Student: The target is Gem-associated protein 6 from Percomorphaceae, possibly just one domain of it: MQGSWSLLGPLSWTGYINKQVNVTAGTDESHQGWLVTVDPVSASLVLVDFREDGGTSMEVVMGHAVENVTVLHEADEVTLDRLRTSVLSPATCSLDPEELSRRRAGVQIWLQKNRVPVEEEGDQLRVAGVLTITAPYGPEDCCSSNQIILDRIQRLIQLQTDHS

The starting minibinder is: MSKKYPPGYYFFEDDEYEYEAELIRVNGKEYYLLRGIKKKDGSLVLSLLFDAELVESIEIFKKDGFPYFKILLKPKN

In silico complex, binder last:
């Protein structure tokens, strides 16, 4: 059999994003849907199916259970738009890319000034490995399961906004 | 003192893994955090965050020894 899905790595996985795939997992269990993301830690797949009643269902297939992934269809522009707006559309304004870059840099510098370890991850900021900050990088754009860190970082960002 | 789980908490485990979906609050907005942990070494084998306001229901089911999350999203207005 070909190499394990989990061993392909993020670069190979990106070739499957926004495509309708058939995922074979376990003993002949088959899952179909639009692949919207792959968890980089587990290689788990997030599949989306658009229901006829206008609803959307998602299924998470655990990466360790995946035996095979086959591309069925590429998304047309209408489908891409549905994927962006129903599943992957954070509440971001259509801000100028340069303005977003300045905001990201400003938050990063502010957090570093306050001795908070922060790293860039694409267009997101990762704080202490446990919190992410997405565009447009305000207090409401912080996500973490650690409430103590979440409260602290949100307060710091609010202070920056108040002082600006 | 024992702590009760908040509404919208889901848990599944077998001999090798623990999986959970937990409702968390970030800046007044609610999210579901899906986590999986391998029992043998404690490594994180799933970590996904979903906007809870988009979620109508979550189901964890098992087929052929593997757990799956099925998430139904609310229709758009």
């Amino acid at each position: 059999m070909q190499g394990s899905w989990s061993l392909l790595g993020p670069l190979s996985w990106t070739g499957y994003i926004n495509k309708q795939v058939n995922v074979t997992a376990g003993t002949d269990e088959s899952h179909q849907g639009w692949l919207v993301t792959v968890d980089p830690v587990s290689a788990s797949l997030v599949l989306v199916d658009f229901r006829e009643d206008g609803g959307t269902s998602m299924e998470v297939v655990m990466g360790h259970a995946v035996e095979n992934v086959t591309v069925l269809h590429e998304a047309d522009e209408v489908t891409l738009d549905r994927l962006r707006t129903s599943v992957l559309s954070p509440a971001t304004c259509s801000l100028d890319p340069e303005e977003l870059s300045r905001r990201r840099a400003g938050v990063q510098i502010w957090l570093q000034k306050n001795r908070v370890p922060v790293e860039e991850e694409g267009d997101q900021l990762r704080v202490a490995g446990v919190l992410t900050i997405t565009a447009p990088y305000g207090p409401e754009d912080c996500c973490s399961s650690n409430q103590i860190i979440l409260d602290r970082i949100q307060r710091l960002i609010q202070l920056q906004t108040d002082h600006s | 003192m024992s702590k009760k789980y908040p509404p919208g908490y889901y848990f599944f485990e077998d001999d090798e893994y623990e999986y959970e979906a937990e409702l968390i609050r970030v800046n007044g907005k609610e999210y579901y955090l899906l986590r999986g942990i391998k029992k043998k070494d404690g490594s994180l084998v799933l970590s996904l965050l979903f906007d809870a306001e988009l979620v109508e229901s979550i189901e964890i089911f098992k087929k052929d020894g593997f757990p799956y999350f099925k998430i139904l999203l609310k229709p758009k207005n």

Which site are we discussing?

Tutor: A surface including the target's T56–V61 strand, the region from D39 to V46, and nearby A25–H31, M62–A65 and T85–S89. All structures and outcomes here are computed, with no experiment behind them. The starting binder has no reliable pose, so its contacts are unknown.

Student: Then take binder strand residues L46 and L73. Does L46H with L73T give the target a stronger partner?

Tutor: No, a weaker one is predicted. The mutant also lacks a reliable pose, so contacts cannot say why.

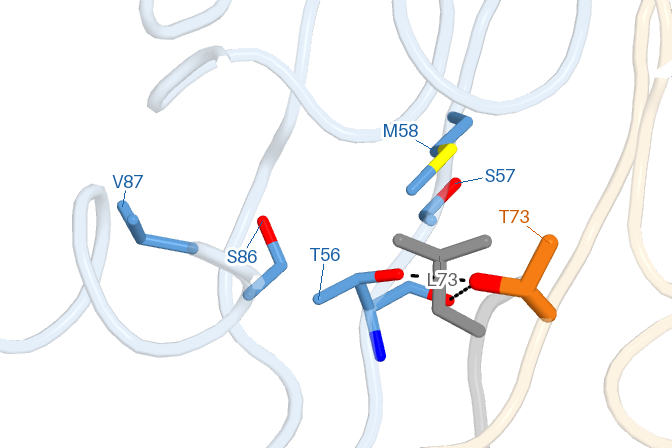
Binder L73T near target T56, M58 and V87, with the old side chain gray, the new one orange and target residues blue. Throughout, dashed lines are the polar contacts of just the one model drawn; the text follows the consensus of the predictions, so the two can differ.

Student: In which direction do L49V and F69D, both in strands, push binding?

Tutor: Downward, in the prediction. A leucine shrinks and an aromatic ring gives way to a charge, but the placement stays uncertain.

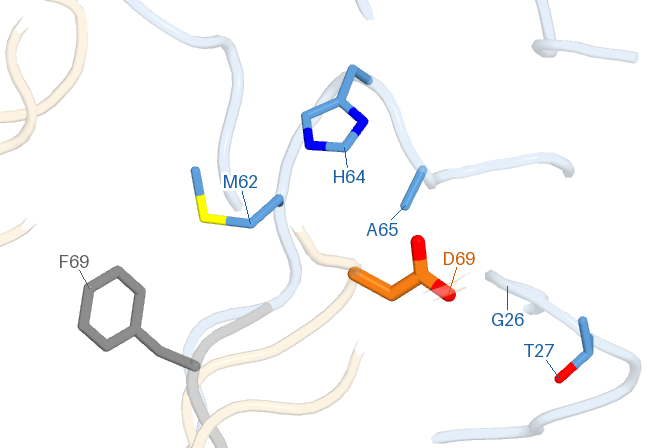
Binder F69D near target M62, H64 and A65, with the old binder overlaid on the new pose.

Student: Tell me if the strand substitutions Y17I and S47K compromise binding.

Tutor: Yes, predicted binding is compromised. With no trustworthy pose, neither the lost ring nor the added charge can be blamed.

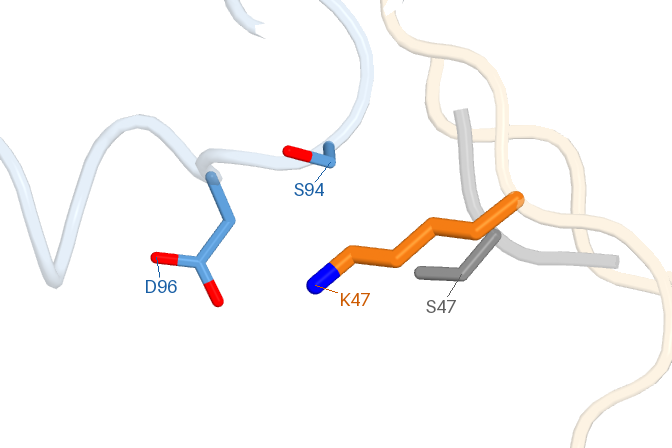
Binder S47K near target S94 and D96, with the old binder overlaid.

Student: What happens if we go with Y19R and I71L, also in strands?

Tutor: Modelled binding gets weaker. Again, there are no dependable contacts to interpret.

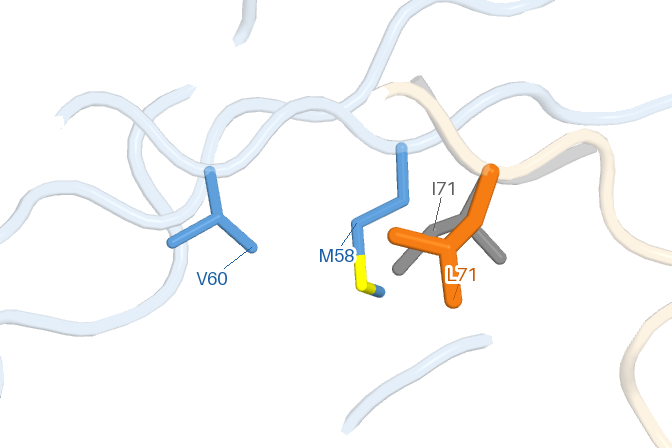
Binder I71L near target M58 and V60, with the old binder overlaid.

Student: Would L46Q alone bind less well than the parent sequence?

Tutor: Yes, less well, by prediction. Perhaps the position prefers a nonpolar side chain, though the unresolved pose makes that a guess.

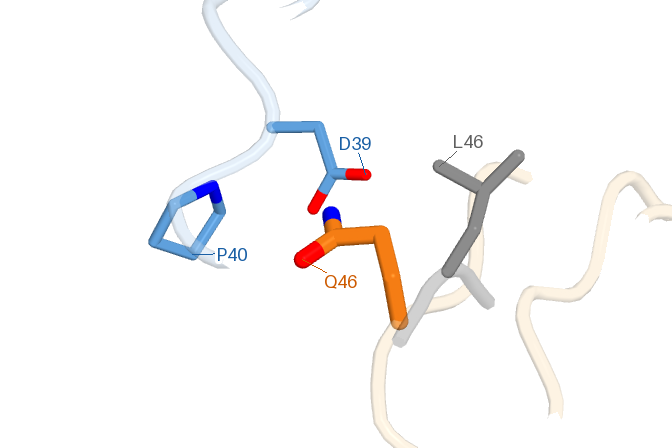
Binder L46Q near target D39 and P40, with the old binder overlaid.

Student: Do S47D and F66K, putting charges on two strands, make a stronger partner?

Tutor: No, a weaker one is expected, still without a credible pose to explain it.

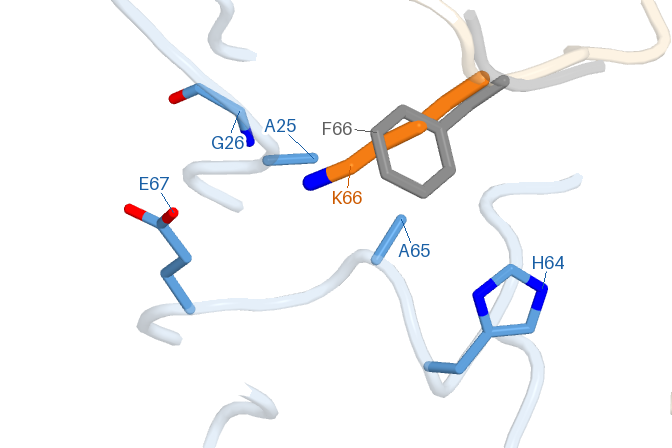
Binder F66K near target G26, H64 and A65.

Student: Which way does F50Y, adding a hydroxyl to a strand residue, push binding?

Tutor: Downward, as computed, for reasons the uncertain pose leaves open. The starting design remains the parent sequence.

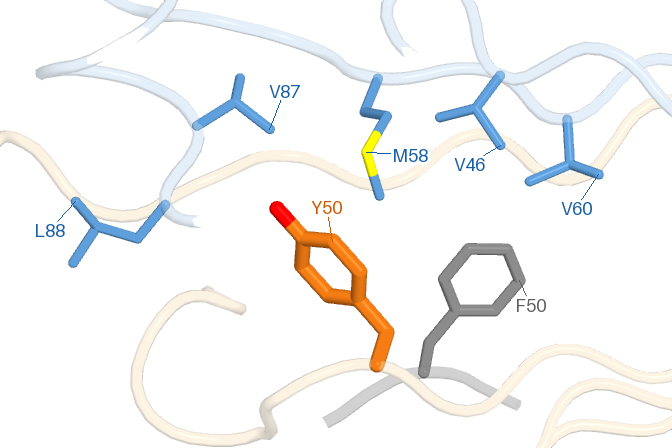
Binder F50Y near target V46, M58 and L88.

Student: Tell me if V26L and L73F, enlarging two nonpolar strand residues, compromise binding.

Tutor: They don't; they strengthen predicted binding, and a credible pose appears. Binder F73 rests against target T56, M58 and V87, with its backbone hydrogen-bonded to R51 and to the backbone of T56. Binder L26 makes no lasting contact. The ring may anchor a pairing of strands, though the substitutions are not tested separately. Both enter the parent sequence.

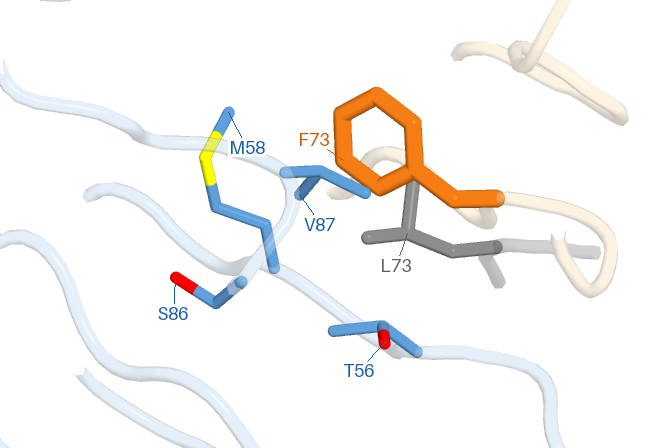
Binder L73F near target T56, M58 and V87.

Student: Binder F69 pairs backbones with target V60 and lies against V60 and M62, while loop residue K74 grazes target G55. What happens with F69Y and K74Q?

Tutor: Nothing really; predicted binding is roughly unchanged. Both positions keep those contacts, although binder V45 leaves target V41. Tyrosine probably does the same job because it retains the ring. Neither substitution is kept.

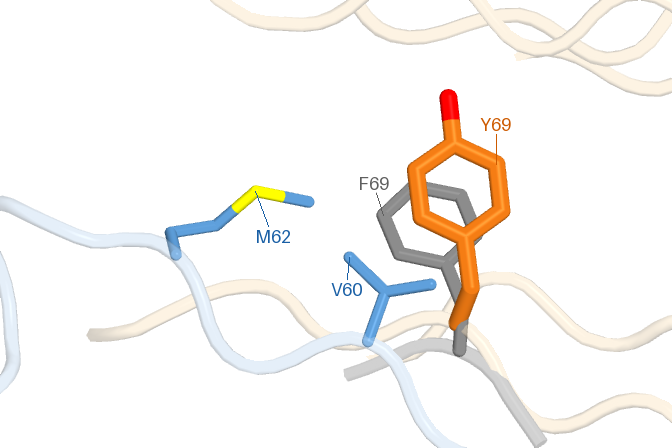
Binder F69Y near target V60 and M62, with the old binder overlaid.

Student: Binder P75, in a loop, sits against target G54 and G55. Would P75N bind less well?

Tutor: Yes, less well in the model, and the pose becomes unreliable. Proline's rigid ring may hold the loop against these glycines in a way flexible asparagine cannot.

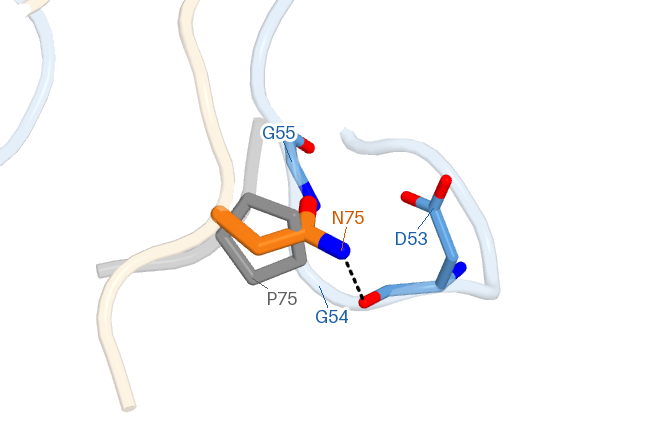
Binder P75N near target D53, G54 and G55.

Student: Binder strand residue V45 touches target V41 and S42, with a backbone hydrogen bond to S42. Does V45H make a stronger partner?

Tutor: Yes, a far stronger one is predicted. H45 hydrogen-bonds to target D39 and contacts D39 and V41. The pose shifts: binder F12 gains target V60 and M62, and binder D14 gains M62, while binder F69 loses M62 and F73 loses M58. A polar ring plausibly suits a spot where an acid adjoins a valine. V45H joins the parent sequence.

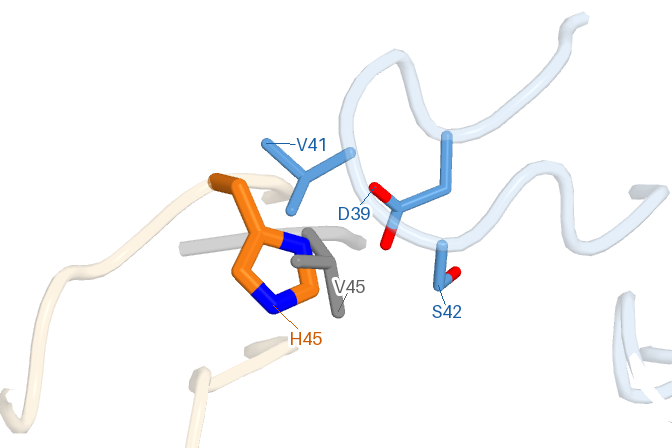
Binder V45H near target D39, V41 and S42, with the old binder overlaid.

Student: Binder loop residue E16 touches and hydrogen-bonds to target H64, and strand residue Y68 lies against target A25, H31 and V61. Which way do E16M and Y68W push binding?

Tutor: Downward, by prediction. M16 only brushes H64, while W68 keeps H31 but trades A25 and V61 for target E29 and E59, hydrogen-bonding to the latter. The pose moves, and binder Y19 loses its hydrogen bond to target D39. Either the lost polar partner for H64 or the bulkier ring could be responsible.

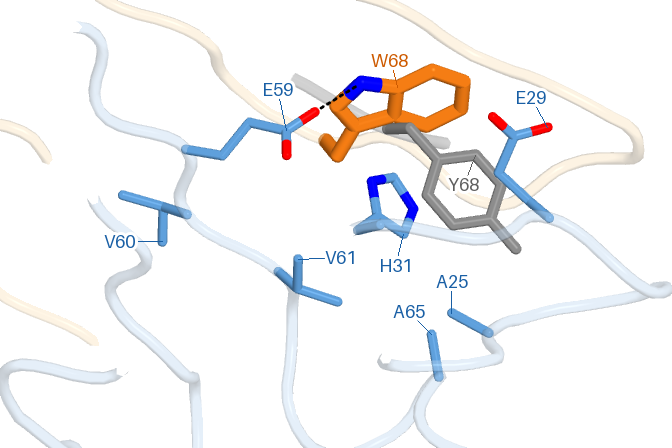
Binder Y68W near target A25, H31, E59 and V61.

Student: Binder F66, in a strand, nestles against target G26, H64 and A65. Tell me if F66Y compromises binding.

Tutor: Yes, computed binding suffers. Y66 loses H64 and the binder shifts. Binder K70 gains a salt bridge to target E59, but binder K63 loses one to target E29, and binder E56 approaches the like-charged target D53. The hydroxyl probably fits poorly here, displacing the wider interface.

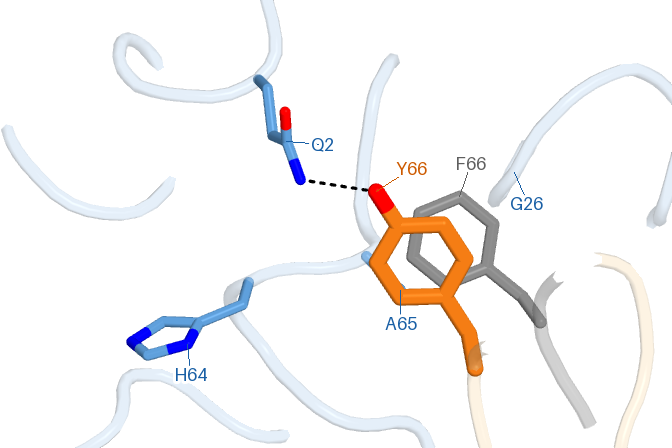
Binder F66Y near target G26, H64 and A65.

Student: Binder loop residue L44 has no lasting target contact, while strand residue I71 touches target M58 and pairs with its backbone. What happens with L44V and I71V?

Tutor: Predicted binding improves, and both enter the parent sequence. V44 stays clear of the target and V71 keeps the same contacts, so these don't explain the gain or show which substitution matters.

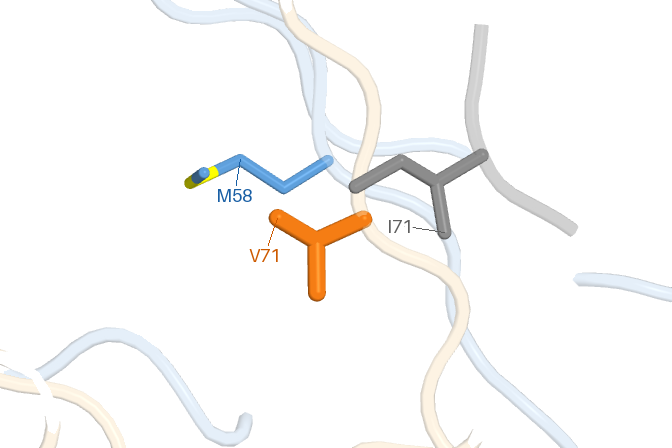
Binder I71V near target M58.

Student: In this parent sequence, binder H45's only steady contact is target V41. Would H45I bind less well?

Tutor: Yes, far less well, as modelled. I45 touches target D39 and V41, and binder D64 gains a hydrogen bond to the backbone of target T27, so lost contacts don't explain it. Since valine also trails histidine, I infer that branched, nonpolar side chains are poor neighbors for the acidic D39.

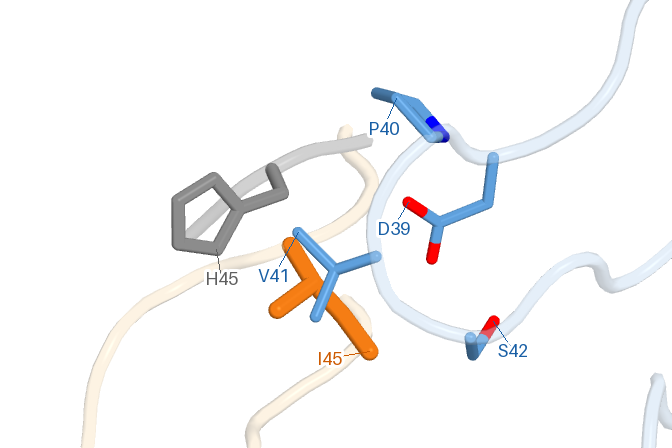
Binder H45I near target D39, V41 and S42.

Student: Which design is best overall?

Tutor: The one carrying V26L, L44V, V45H, I71V and L73F. It has a confidently modelled interface and is predicted to bind far better than the start: MSKKYPPGYYFFEDDEYEYEAELIRLNGKEYYLLRGIKKKDGSVHLSLLFDAELVESIEIFKKDGFPYFKVLFKPKN

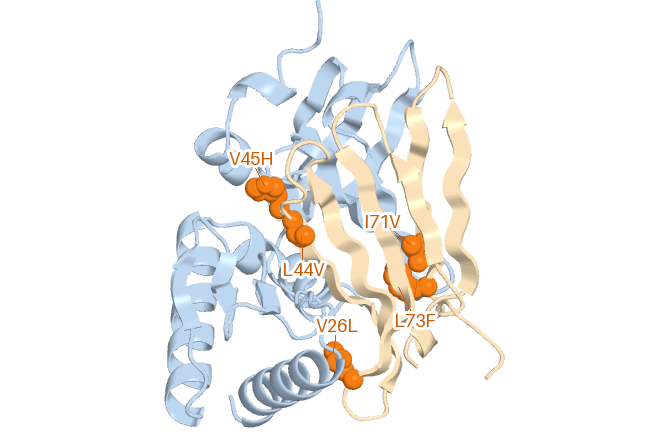
The final complex, with the target pale blue, the binder pale orange and side chains that differ from the start as orange spheres.

Student: So what does this target want from a binder?

Tutor: The predictions favor a strand whose backbone pairs with target T56, M58 and V60 through binder F73, V71 and F69. That means nonpolar side chains at 71 and 73 and an aromatic ring at 69, where tyrosine seems tolerated. Binder F12, L48 and F50 add nonpolar cover over target V46, M58, V60, M62 and L88, and Y68 covers target A25, H31 and V61.

Around that core, the model places polar groups: binder Y17 and Y19 hydrogen-bond to the target's D39–S44 stretch, and binder E56 and K63 form salt bridges with target R51 and E29. Single substitutions give the clearest evidence, favoring binder histidine at 45, phenylalanine at 66 and proline at 75. They argue against valine or isoleucine at 45, a hydroxyl on the ring at 66, and asparagine in place of that proline.